The target was an S-protein homolog from Sesamum.

Target sequence: MSPPKFFHTCLPFLLLSVLLQTNPSQQLDCVFTPQFTVRVTNNLPLYTGPLRLHCASKDDDLGFHSISLFGEFKWSFCDRFVGDTLFFCHLWWDARNGTKTKQFDVFKSEWSPRCVSRVCNWAANEDGVYFTGYNPPQQWQKRYNWENEAI

Starting minibinder sequence: QDEDSGLTEEEYELMMAEAILRRRRNGGRRSANARVDADDELSDEEVLQRLLQSPWGKRLVARHPAVARAVQ

The predicted pose of the binder on its target:
């Protein structure tokens, strides 16, 4: 003779606990469009100061950030319904021989398939700005050279 | 070649200037349209002030009087 009351009481609580454990802070509600994440990582040499960046779209300013070595800056968003999403960044850092800088698009809806994992990975390396659409990141491709800050 | 070409440098400068102005109007608050996560070492305002002291920031302020007023 098993006590059936234990099974009935435990099962509803376990299902409710599982449902309540979903963490809404890790997801956006992209009802009709894909969700993307952009990640910018500091892969600069140990002798440098931090990577500095400012990123924005026409609707959002994501602020100004100072990212330590191997640190990252990331954000998630829903692609716009009309497919015209654009995020751009200004990255800069102090090299031994002057400030390195680059301004470029980190996401455009028209090339969003390049982010095959729905994560667009960018890295600041000493010799340039690198991209991969894989997550975890692999097969990095250099996309831009740094420019020197004009005096 | 140009397939990865974004905006011109002038267009990026204008968009960055407009983004700064929007930020000042919103009291520094970020939009709810994006969820941001950062390993920051400095505050937003500290990074902005360091940028404004750079040669690039000085040119931005000189070329965009509305930005100059907004960051004072």
């Amino acid at each position: 003779m098993s006590p059936p009351k234990f099974f009935h009481t435990c099962l509803p609580f376990l299902l409710l606990s599982v449902l309540l454990q979903t963490n809404p802070s890790q997801q956006l509600d992209c009802v009709f469009t894909p969700q993307f994440t952009v990640r910018v990582t500091n892969n600069l040499p140990l002798y440098t100061g931090p990577l500095r960046l400012h990123c924005a779209s026409k609707d959002d300013d994501l602020g100004f950030h100072s990212i330590s070595l191997f640190g990252e800056f990331k954000w998630s968003f829903c692609d716009r319904f009309v497919g015209d999403t654009l995020f751009f960044c200004h990255l800069w850092w102090d090299a031994r021989n002057g400030t390195k800088t680059k301004q470029f698009d980190v996401f455009k809806s028209e090339w969003s398939p390049r982010c095959v994992s729905r994560v667009c990975n960018w890295a600041a390396n000493e010799d340039g700005v690198y991209f991969t659409g894989y997550n975890p990141p692999q097969q990095w491709q250099k996309r831009y050279n740094w420019e020197n800050e004009a005096i | 070649q140009d397939e990865d070409s974004g905006l011109t440098e002038e267009e990026y400068e204008l968009m960055m200037a407009e983004a700064i102005l929007r930020r000042r109007r919103n009291g520094g608050r970020r939009s709810a349209n994006a969820r941001v996560d950062a390993d920051d070492e400095l505050s937003d305002e500290e990074v902005l002030q360091r940028l404004l002291q750079s040669p690039w920031g000085k040119r931005l302020v000189a070329r965009h009087p509305a930005v100059a007023r907004a960051v004072q």

All structures and effects on binding described here were computed, and none has been tested by experiment.

## Mutant 1: L7F

With L7F, the complex was predicted to form more readily than with the starting design. In the binder's first loop, L7 had only grazed target L86 and D105, whereas F7 packed against both. The larger ring probably filled space that leucine left open. This mutant became the working design.

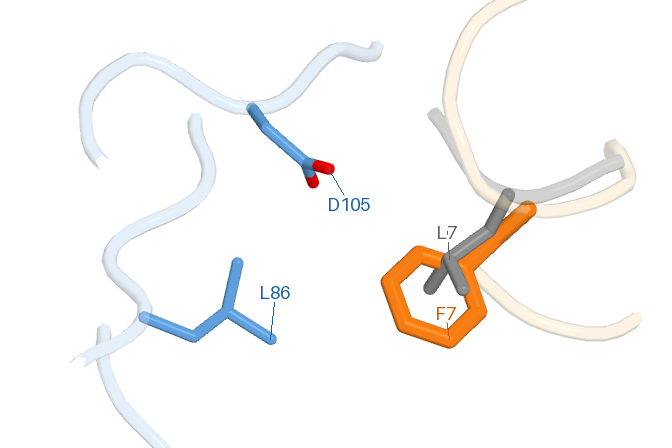
L7F beside target L86 and D105, with the old side chain in gray, the new one in orange and target residues in blue. In every panel, a dashed line is a polar contact in that particular model; some don't hold up in repeat predictions, and the text doesn't count them.

## Mutant 2: M15Y, R30W, D39W, E41L

Combining M15Y, R30W, D39W and E41L gave a binder expected to be far looser than the working design. Binder M15, in helix 1, had rested on target F88, while loop residues R30, D39 and E41 had hydrogen-bonded to the target backbone at L62, E72 and S66, respectively. The mutant could not be placed reliably on the target, so no single substitution could be blamed, and none was kept.

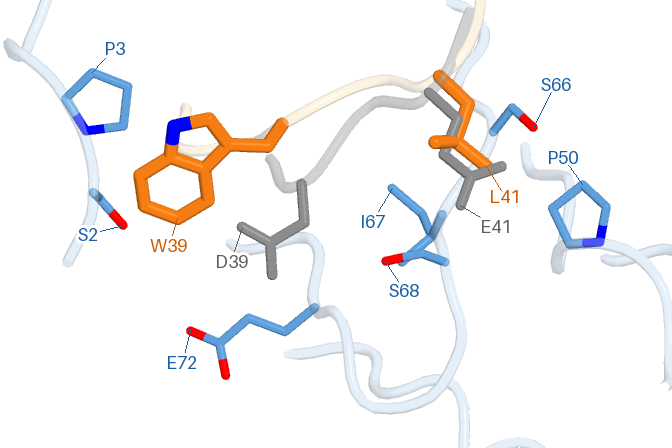
D39W and E41L with target residues including P50, S66, S68 and E72.

## Mutant 3: P55S

The P55S mutant and the working design were predicted to bind about equally. In helix 3, P55 had lain against target E149. Serine kept that contact and added hydrogen bonds to target E149 and A150, perhaps merely replacing bonds to water. Proline stayed.

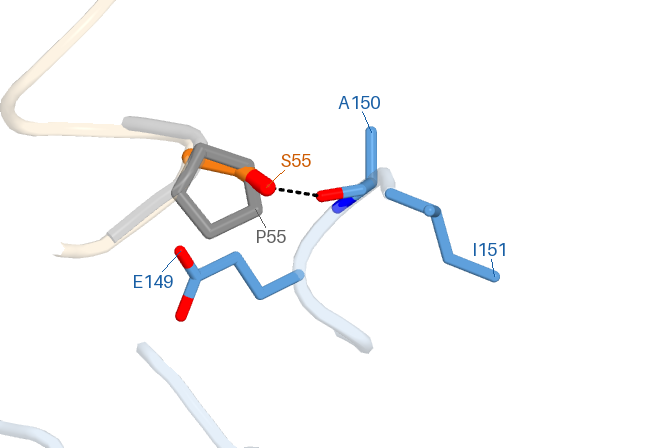
P55S beside target E149, A150 and I151.

## Mutant 4: E41D

E41D was modeled as a probable improvement. Binder loop residue E41 had touched target P50 and S68 and shared a backbone hydrogen bond with target S66. Aspartate kept that bond, packed against S66 and hydrogen-bonded to it further. Being one carbon shorter probably placed the carboxylate better for this serine. D41 entered the working design.

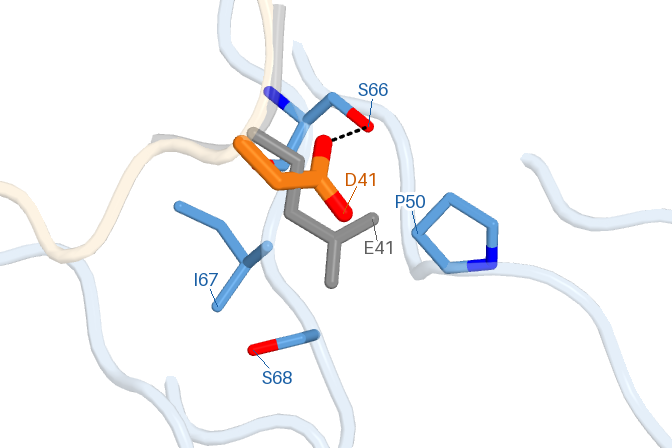
E41D with target P50, S66, I67 and S68.

## Mutant 5: D44W

Judged against the working design, D44W conferred greatly diminished predicted binding. In helix 2, D44 had rested on target F64 and hydrogen-bonded to its backbone. Tryptophan made no lasting contact, and binder S31 stopped packing on target D60. Despite its aromatic neighbor, the position apparently needed a small hydrogen-bond acceptor. D44 was retained.

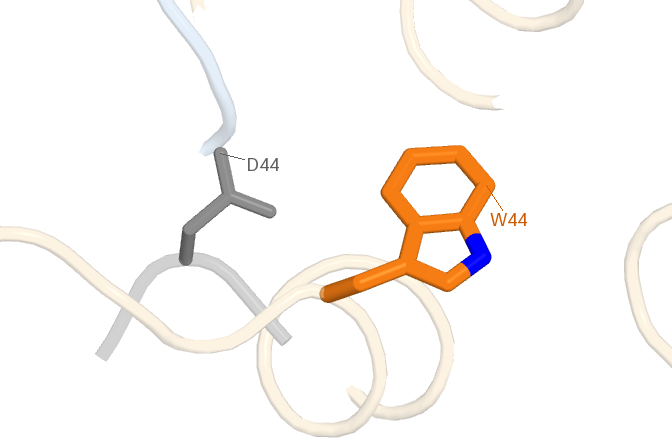
D44W with the old binder laid onto the new pose and no target residue near enough to draw.

## Mutant 6: D40Y

Relative to the working design, D40Y greatly weakened the modeled association. Binder loop residue D40 had hydrogen-bonded to target H65 and the backbone of S66, whereas tyrosine only leaned on target S68. Binder D39 also lost its hold on target G71 and E72, suggesting that D40 positioned the surrounding loop. The substitution was dropped.

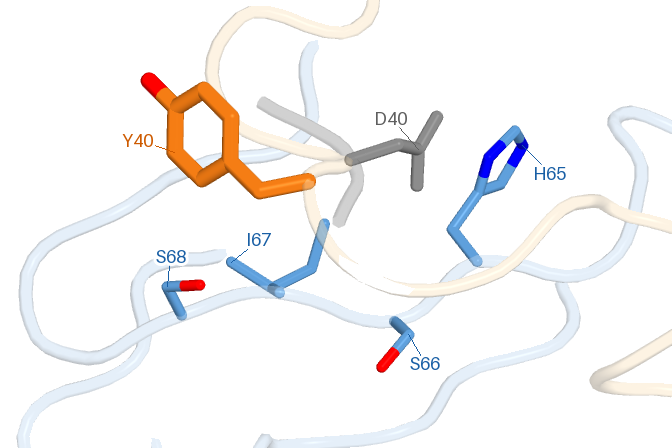
D40Y beside target H65, S66, I67 and S68.

## Mutant 7: S5T, Y12M

With S5T and Y12M, the complex was predicted to form far less readily. In the first loop, T5 packed on target F104 and Y144, where serine had made little contact. In helix 1, M12 preserved tyrosine's packing on target F88, Q103 and F104 but lost its hydrogen bonds to D105. The missing hydroxyl was the likeliest cause, although Y12M was not tried alone. Neither substitution was kept.

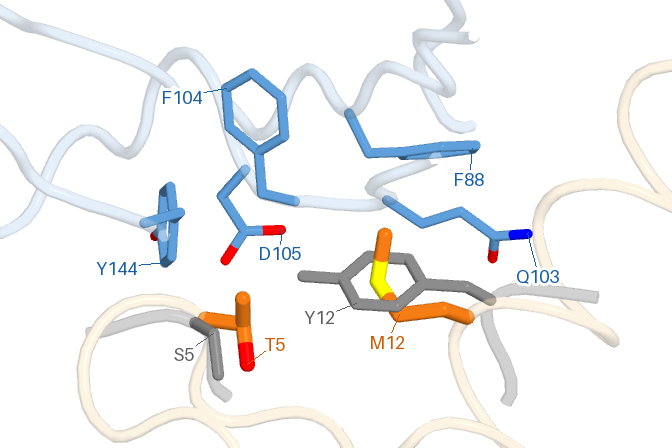
Y12M and S5T with target F88, Q103, F104, D105 and Y144.

## Mutant 8: A34V, D37E, L51F, W56H

A34V, D37E, L51F and W56H together gave a binder expected to be tighter than the working design. On the binder's strand, E37 kept the backbone pairing with target K74 and added a salt bridge to it, while V34 remained as peripheral as alanine. In helix 2, F51 retained leucine's contacts with target F64 and W92 and also reached H90. In helix 3, H56 met target H90 and E149 as tryptophan had. The longer acid and the broader ring at 51 were plausible contributors, though neither was isolated. All four substitutions were carried forward.

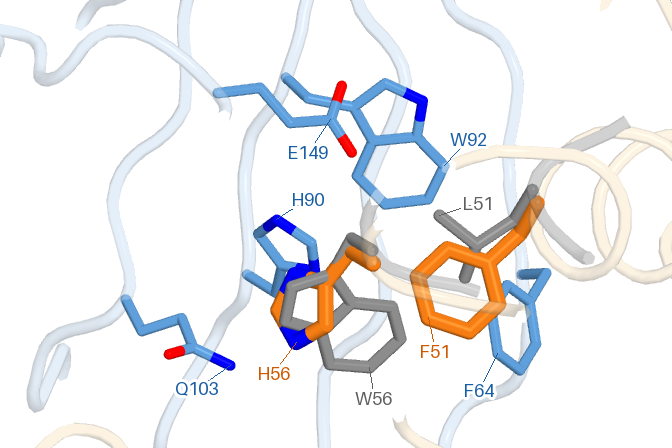
W56H and L51F with target F64, H90, W92, Q103 and E149.

## Mutant 9: D41E

Set against the working design, the D41E mutant was predicted to bind more weakly. Binder D41 had hydrogen-bonded to target S66 and S68, but glutamate held no stable contact. This reversal agreed with mutant 4: with charge unchanged, side-chain length appeared to decide the fit. Aspartate stayed.

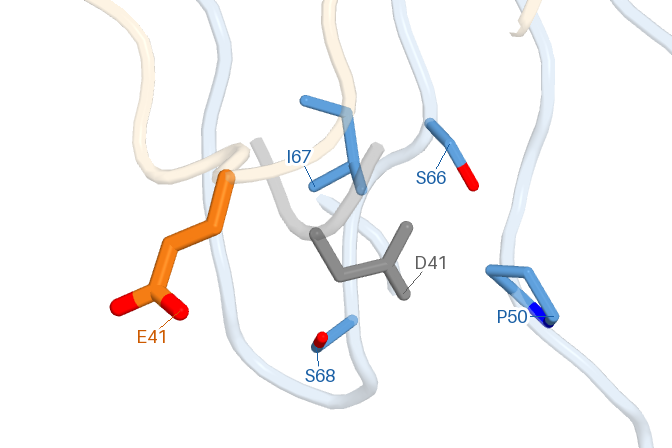
D41E with target P50, S66, I67 and S68.

## Mutant 10: D2Q

D2Q made essentially no difference to predicted binding. Near the binder's N-terminus, D2 had packed on target Y144, while glutamine only brushed target R143. Binder D4 gained a salt bridge with target R114, possibly offsetting the loss. The working design was unchanged.

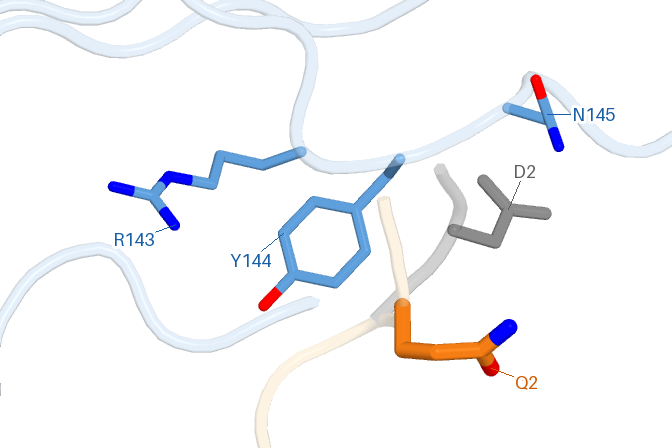
D2Q near target R143, Y144 and N145.

## Mutant 11: G6Y, A19D, N33I, E37D

Compared with the working design, G6Y, A19D, N33I and E37D conferred much poorer computed binding. In helix 1, A19 had sat against target D61. Aspartate there gained a hydrogen bond to target H54 but put two negative charges side by side, and nearby binder M16 and I20 lost packing. Shortening binder E37 removed the salt bridge to target K74. In the loops, Y6 reached target K108 and I33 stayed marginal. Repulsion and the lost bridge may have outweighed the gains, and the set was discarded.

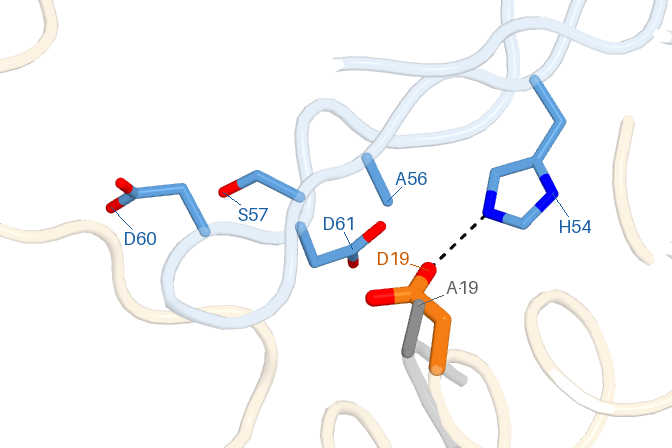
A19D among target H54, A56, S57, D60 and D61.

## Mutant 12: D2V, N33H, R35S, D41M

Together, D2V, N33H, R35S and D41M weakened the predicted association relative to the working design. Binder M41 packed more widely than aspartate but gave up the side-chain hydrogen bonds to target S66 and S68. On the strand, S35 kept the backbone pairing with target S76 but lost arginine's bond to Q26. Binder V2 left target Y144, and binder H33 hardly engaged. The lost polar contacts offered a likely explanation, and nothing was carried forward.

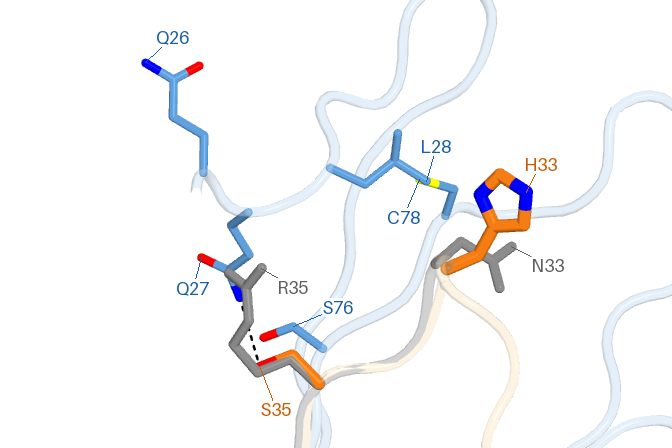
R35S and N33H with target Q26, Q27, L28, S76 and C78.

## Mutant 13: D2E, E13L, R23Q, N33R

After D2E, E13L, R23Q and N33R, the complex was expected to form less readily. Binder E2, L13 and Q23 met target Y144, Q103 and D61 much as before, and loop residue R33 gained hydrogen bonds to the target backbone at C78 and D79. However, binder M16 lost its packing on target F88 and C89. That loss, or removing a positive charge beside target D61, may have mattered, but the contacts did not settle the cause. The set was dropped.

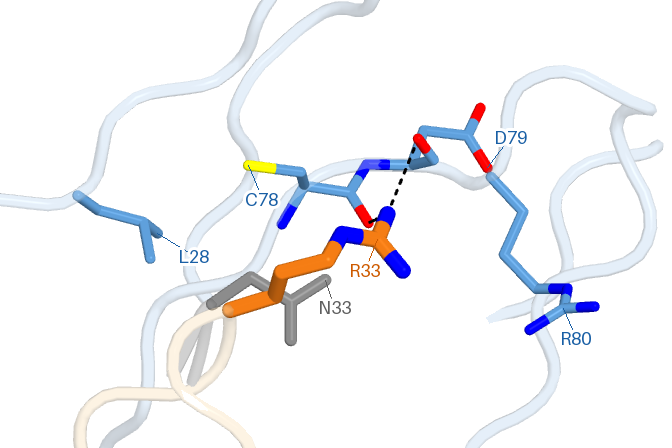
N33R beside target L28, C78, D79 and R80.

## Mutant 14: M15F, R22Y, D41F, D44I

M15F, R22Y, D41F and D44I produced a binder predicted to be far looser than the working design. In helix 1, M15 had touched target F88, and R22 had hydrogen-bonded to the backbone of target S57, K58 and D59. Binder D41 and D44 had supplied further hydrogen bonds. Exchanging these charged side chains for more hydrophobic ones was probably costly, but no dependable model of the complex emerged to show how. None was kept.

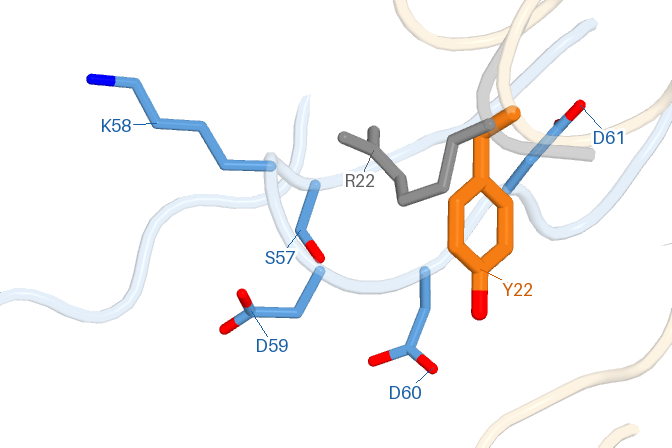
R22Y beside the target loop from S57 to D61.

## Mutant 15: V36L

The V36L mutant bound about as well as the working design in the predictions. On the strand, V36 had packed on target F73 and W75. Leucine kept both and added target L62, but valine apparently covered this hydrophobic patch well enough, and it was retained.

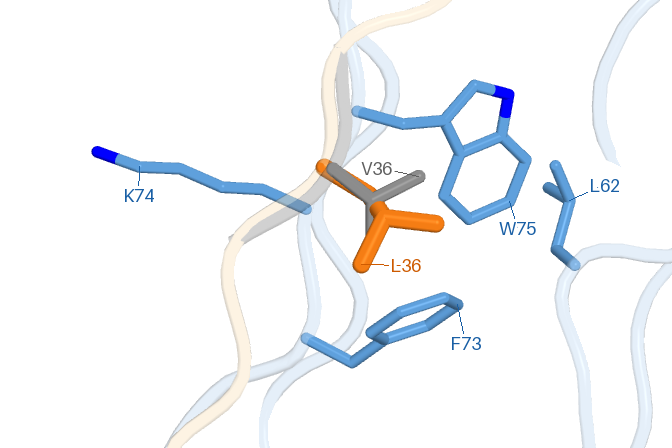
V36L with target L62, F73, K74 and W75.

## Mutant 16: R30V, R50E

R30V with R50E was computed to be a probable improvement. In helix 2, R50 had held a positive charge near target R52, and glutamate turned that encounter into a salt bridge. In the loop, V30 packed on target D60 in place of arginine's hydrogen bond to the backbone of target L62. The charge reversal was the more obvious explanation, although neither substitution was tried alone. Both joined the working design.

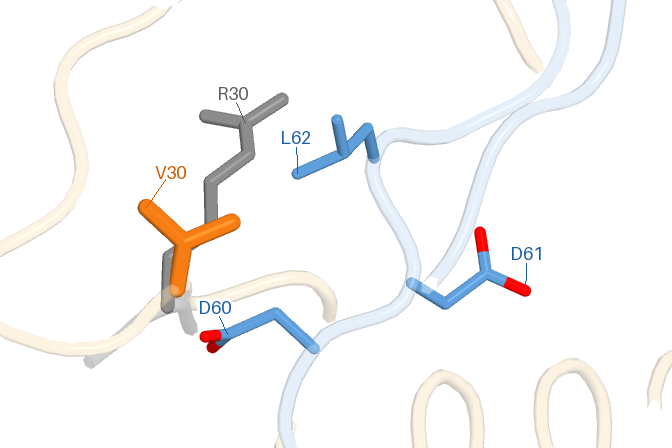
R30V beside target D60, D61 and L62.

## Mutant 17: V47W

Judged against the working design, V47W sharply diminished predicted binding. In helix 2, V47 had nestled among target F64, H65, S66 and W92. Tryptophan touched only F64, and binder D39 lost its packing on target G71 and its backbone pairing with E72. The indole was probably too large and displaced the neighboring loop. Valine stayed.

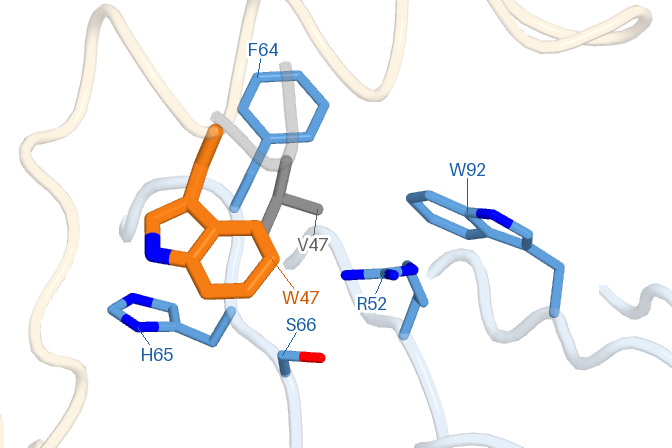
V47W with target R52, F64, H65, S66 and W92.

## Mutant 18: N33R

Relative to the working design, N33R left the modeled association about the same. Binder N33 had only skimmed the target, while arginine formed a salt bridge with target D59 but also approached target R80. Attraction and repulsion may have canceled, and binder R35 lost its bond to target Q26 as well. The substitution was not adopted.

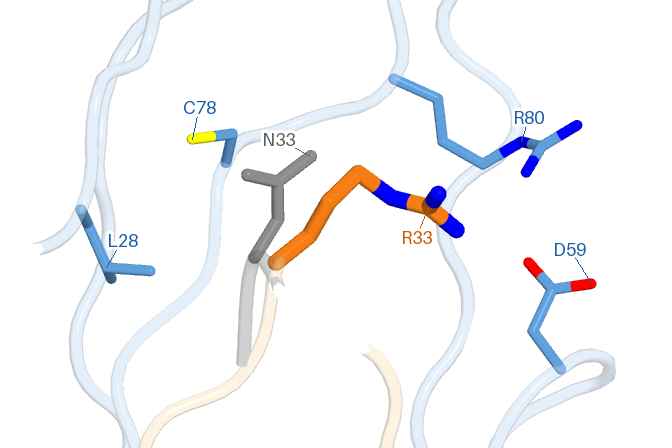
N33R with target L28, D59, C78 and R80.

## Mutant 19: E37V, D40R

With E37V and D40R, the complex was predicted to form less readily. Binder V37 kept the strand pairing with target K74 but could not form the salt bridge. Binder R40 lost aspartate's bonds to target H65 and S66, and binder D39 came away from target G71 and E72. The resemblance to D40Y again suggested that D40 organized this loop, though either substitution could have contributed. Both were dropped.

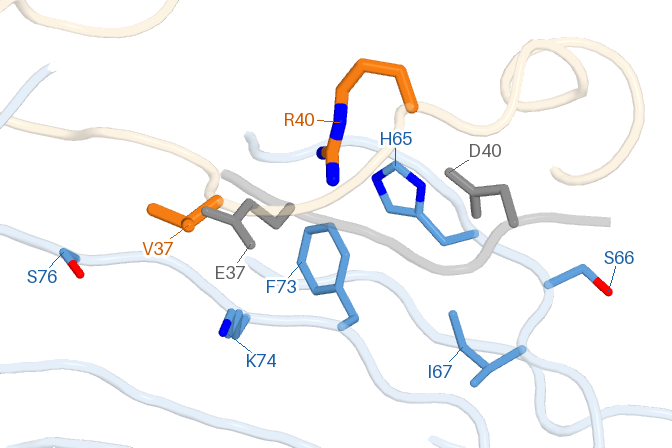
E37V and D40R with target residues including H65, S66, F73 and K74.

## What the target wanted from a binder

The best design was mutant 16, which carried L7F, R30V, A34V, D37E, E41D, R50E, L51F and W56H. It was predicted to bind far better than the starting design, and its interface was modeled with confidence.

Final sequence: QDEDSGFTEEEYELMMAEAILRRRRNGGRVSANVRVEADDDLSDEEVLQEFLQSPHGKRLVARHPAVARAVQ

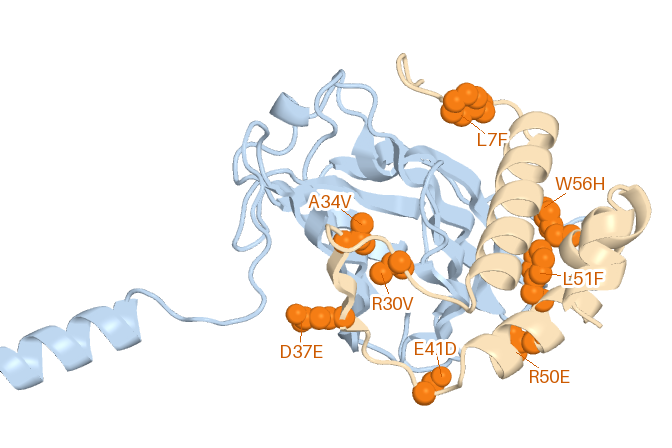
The whole final complex, with the target in pale blue, the binder in pale orange and side chains that differ from the start as orange spheres.

The predictions favored a binder whose residues 35 to 39 paired with the target backbone at S76, K74 and E72, with valine or leucine at 36 covering target F73 and W75. They favored aspartates at binder 40, 41 and 44, hydrogen-bonding along target F64 to S68. Aromatic replacements at 40 or 44 were very costly, and even glutamate fared worse at 41.

Hydrophobic side chains did best when sized to their sites: phenylalanine at binder 7 against target L86, but compact valine rather than tryptophan at binder 47. Evidence from combined substitutions, and therefore less certain, supported binder F51 against target F64, H90 and W92, and binder Y12, which both packed and hydrogen-bonded.

The favored designs also matched charges, with binder E37 facing target K74, binder E50 facing target R52, and binder R22 and R23 beside the acidic target loop around D59 to D61. Binder 19, next to that loop, appeared best left small and neutral. Single substitutions at binder 2, 33 and 55 changed little. Overall, the predictions argued against placing like charges together, crowding snug sites, and trading well-placed hydrogen bonds for hydrophobic bulk.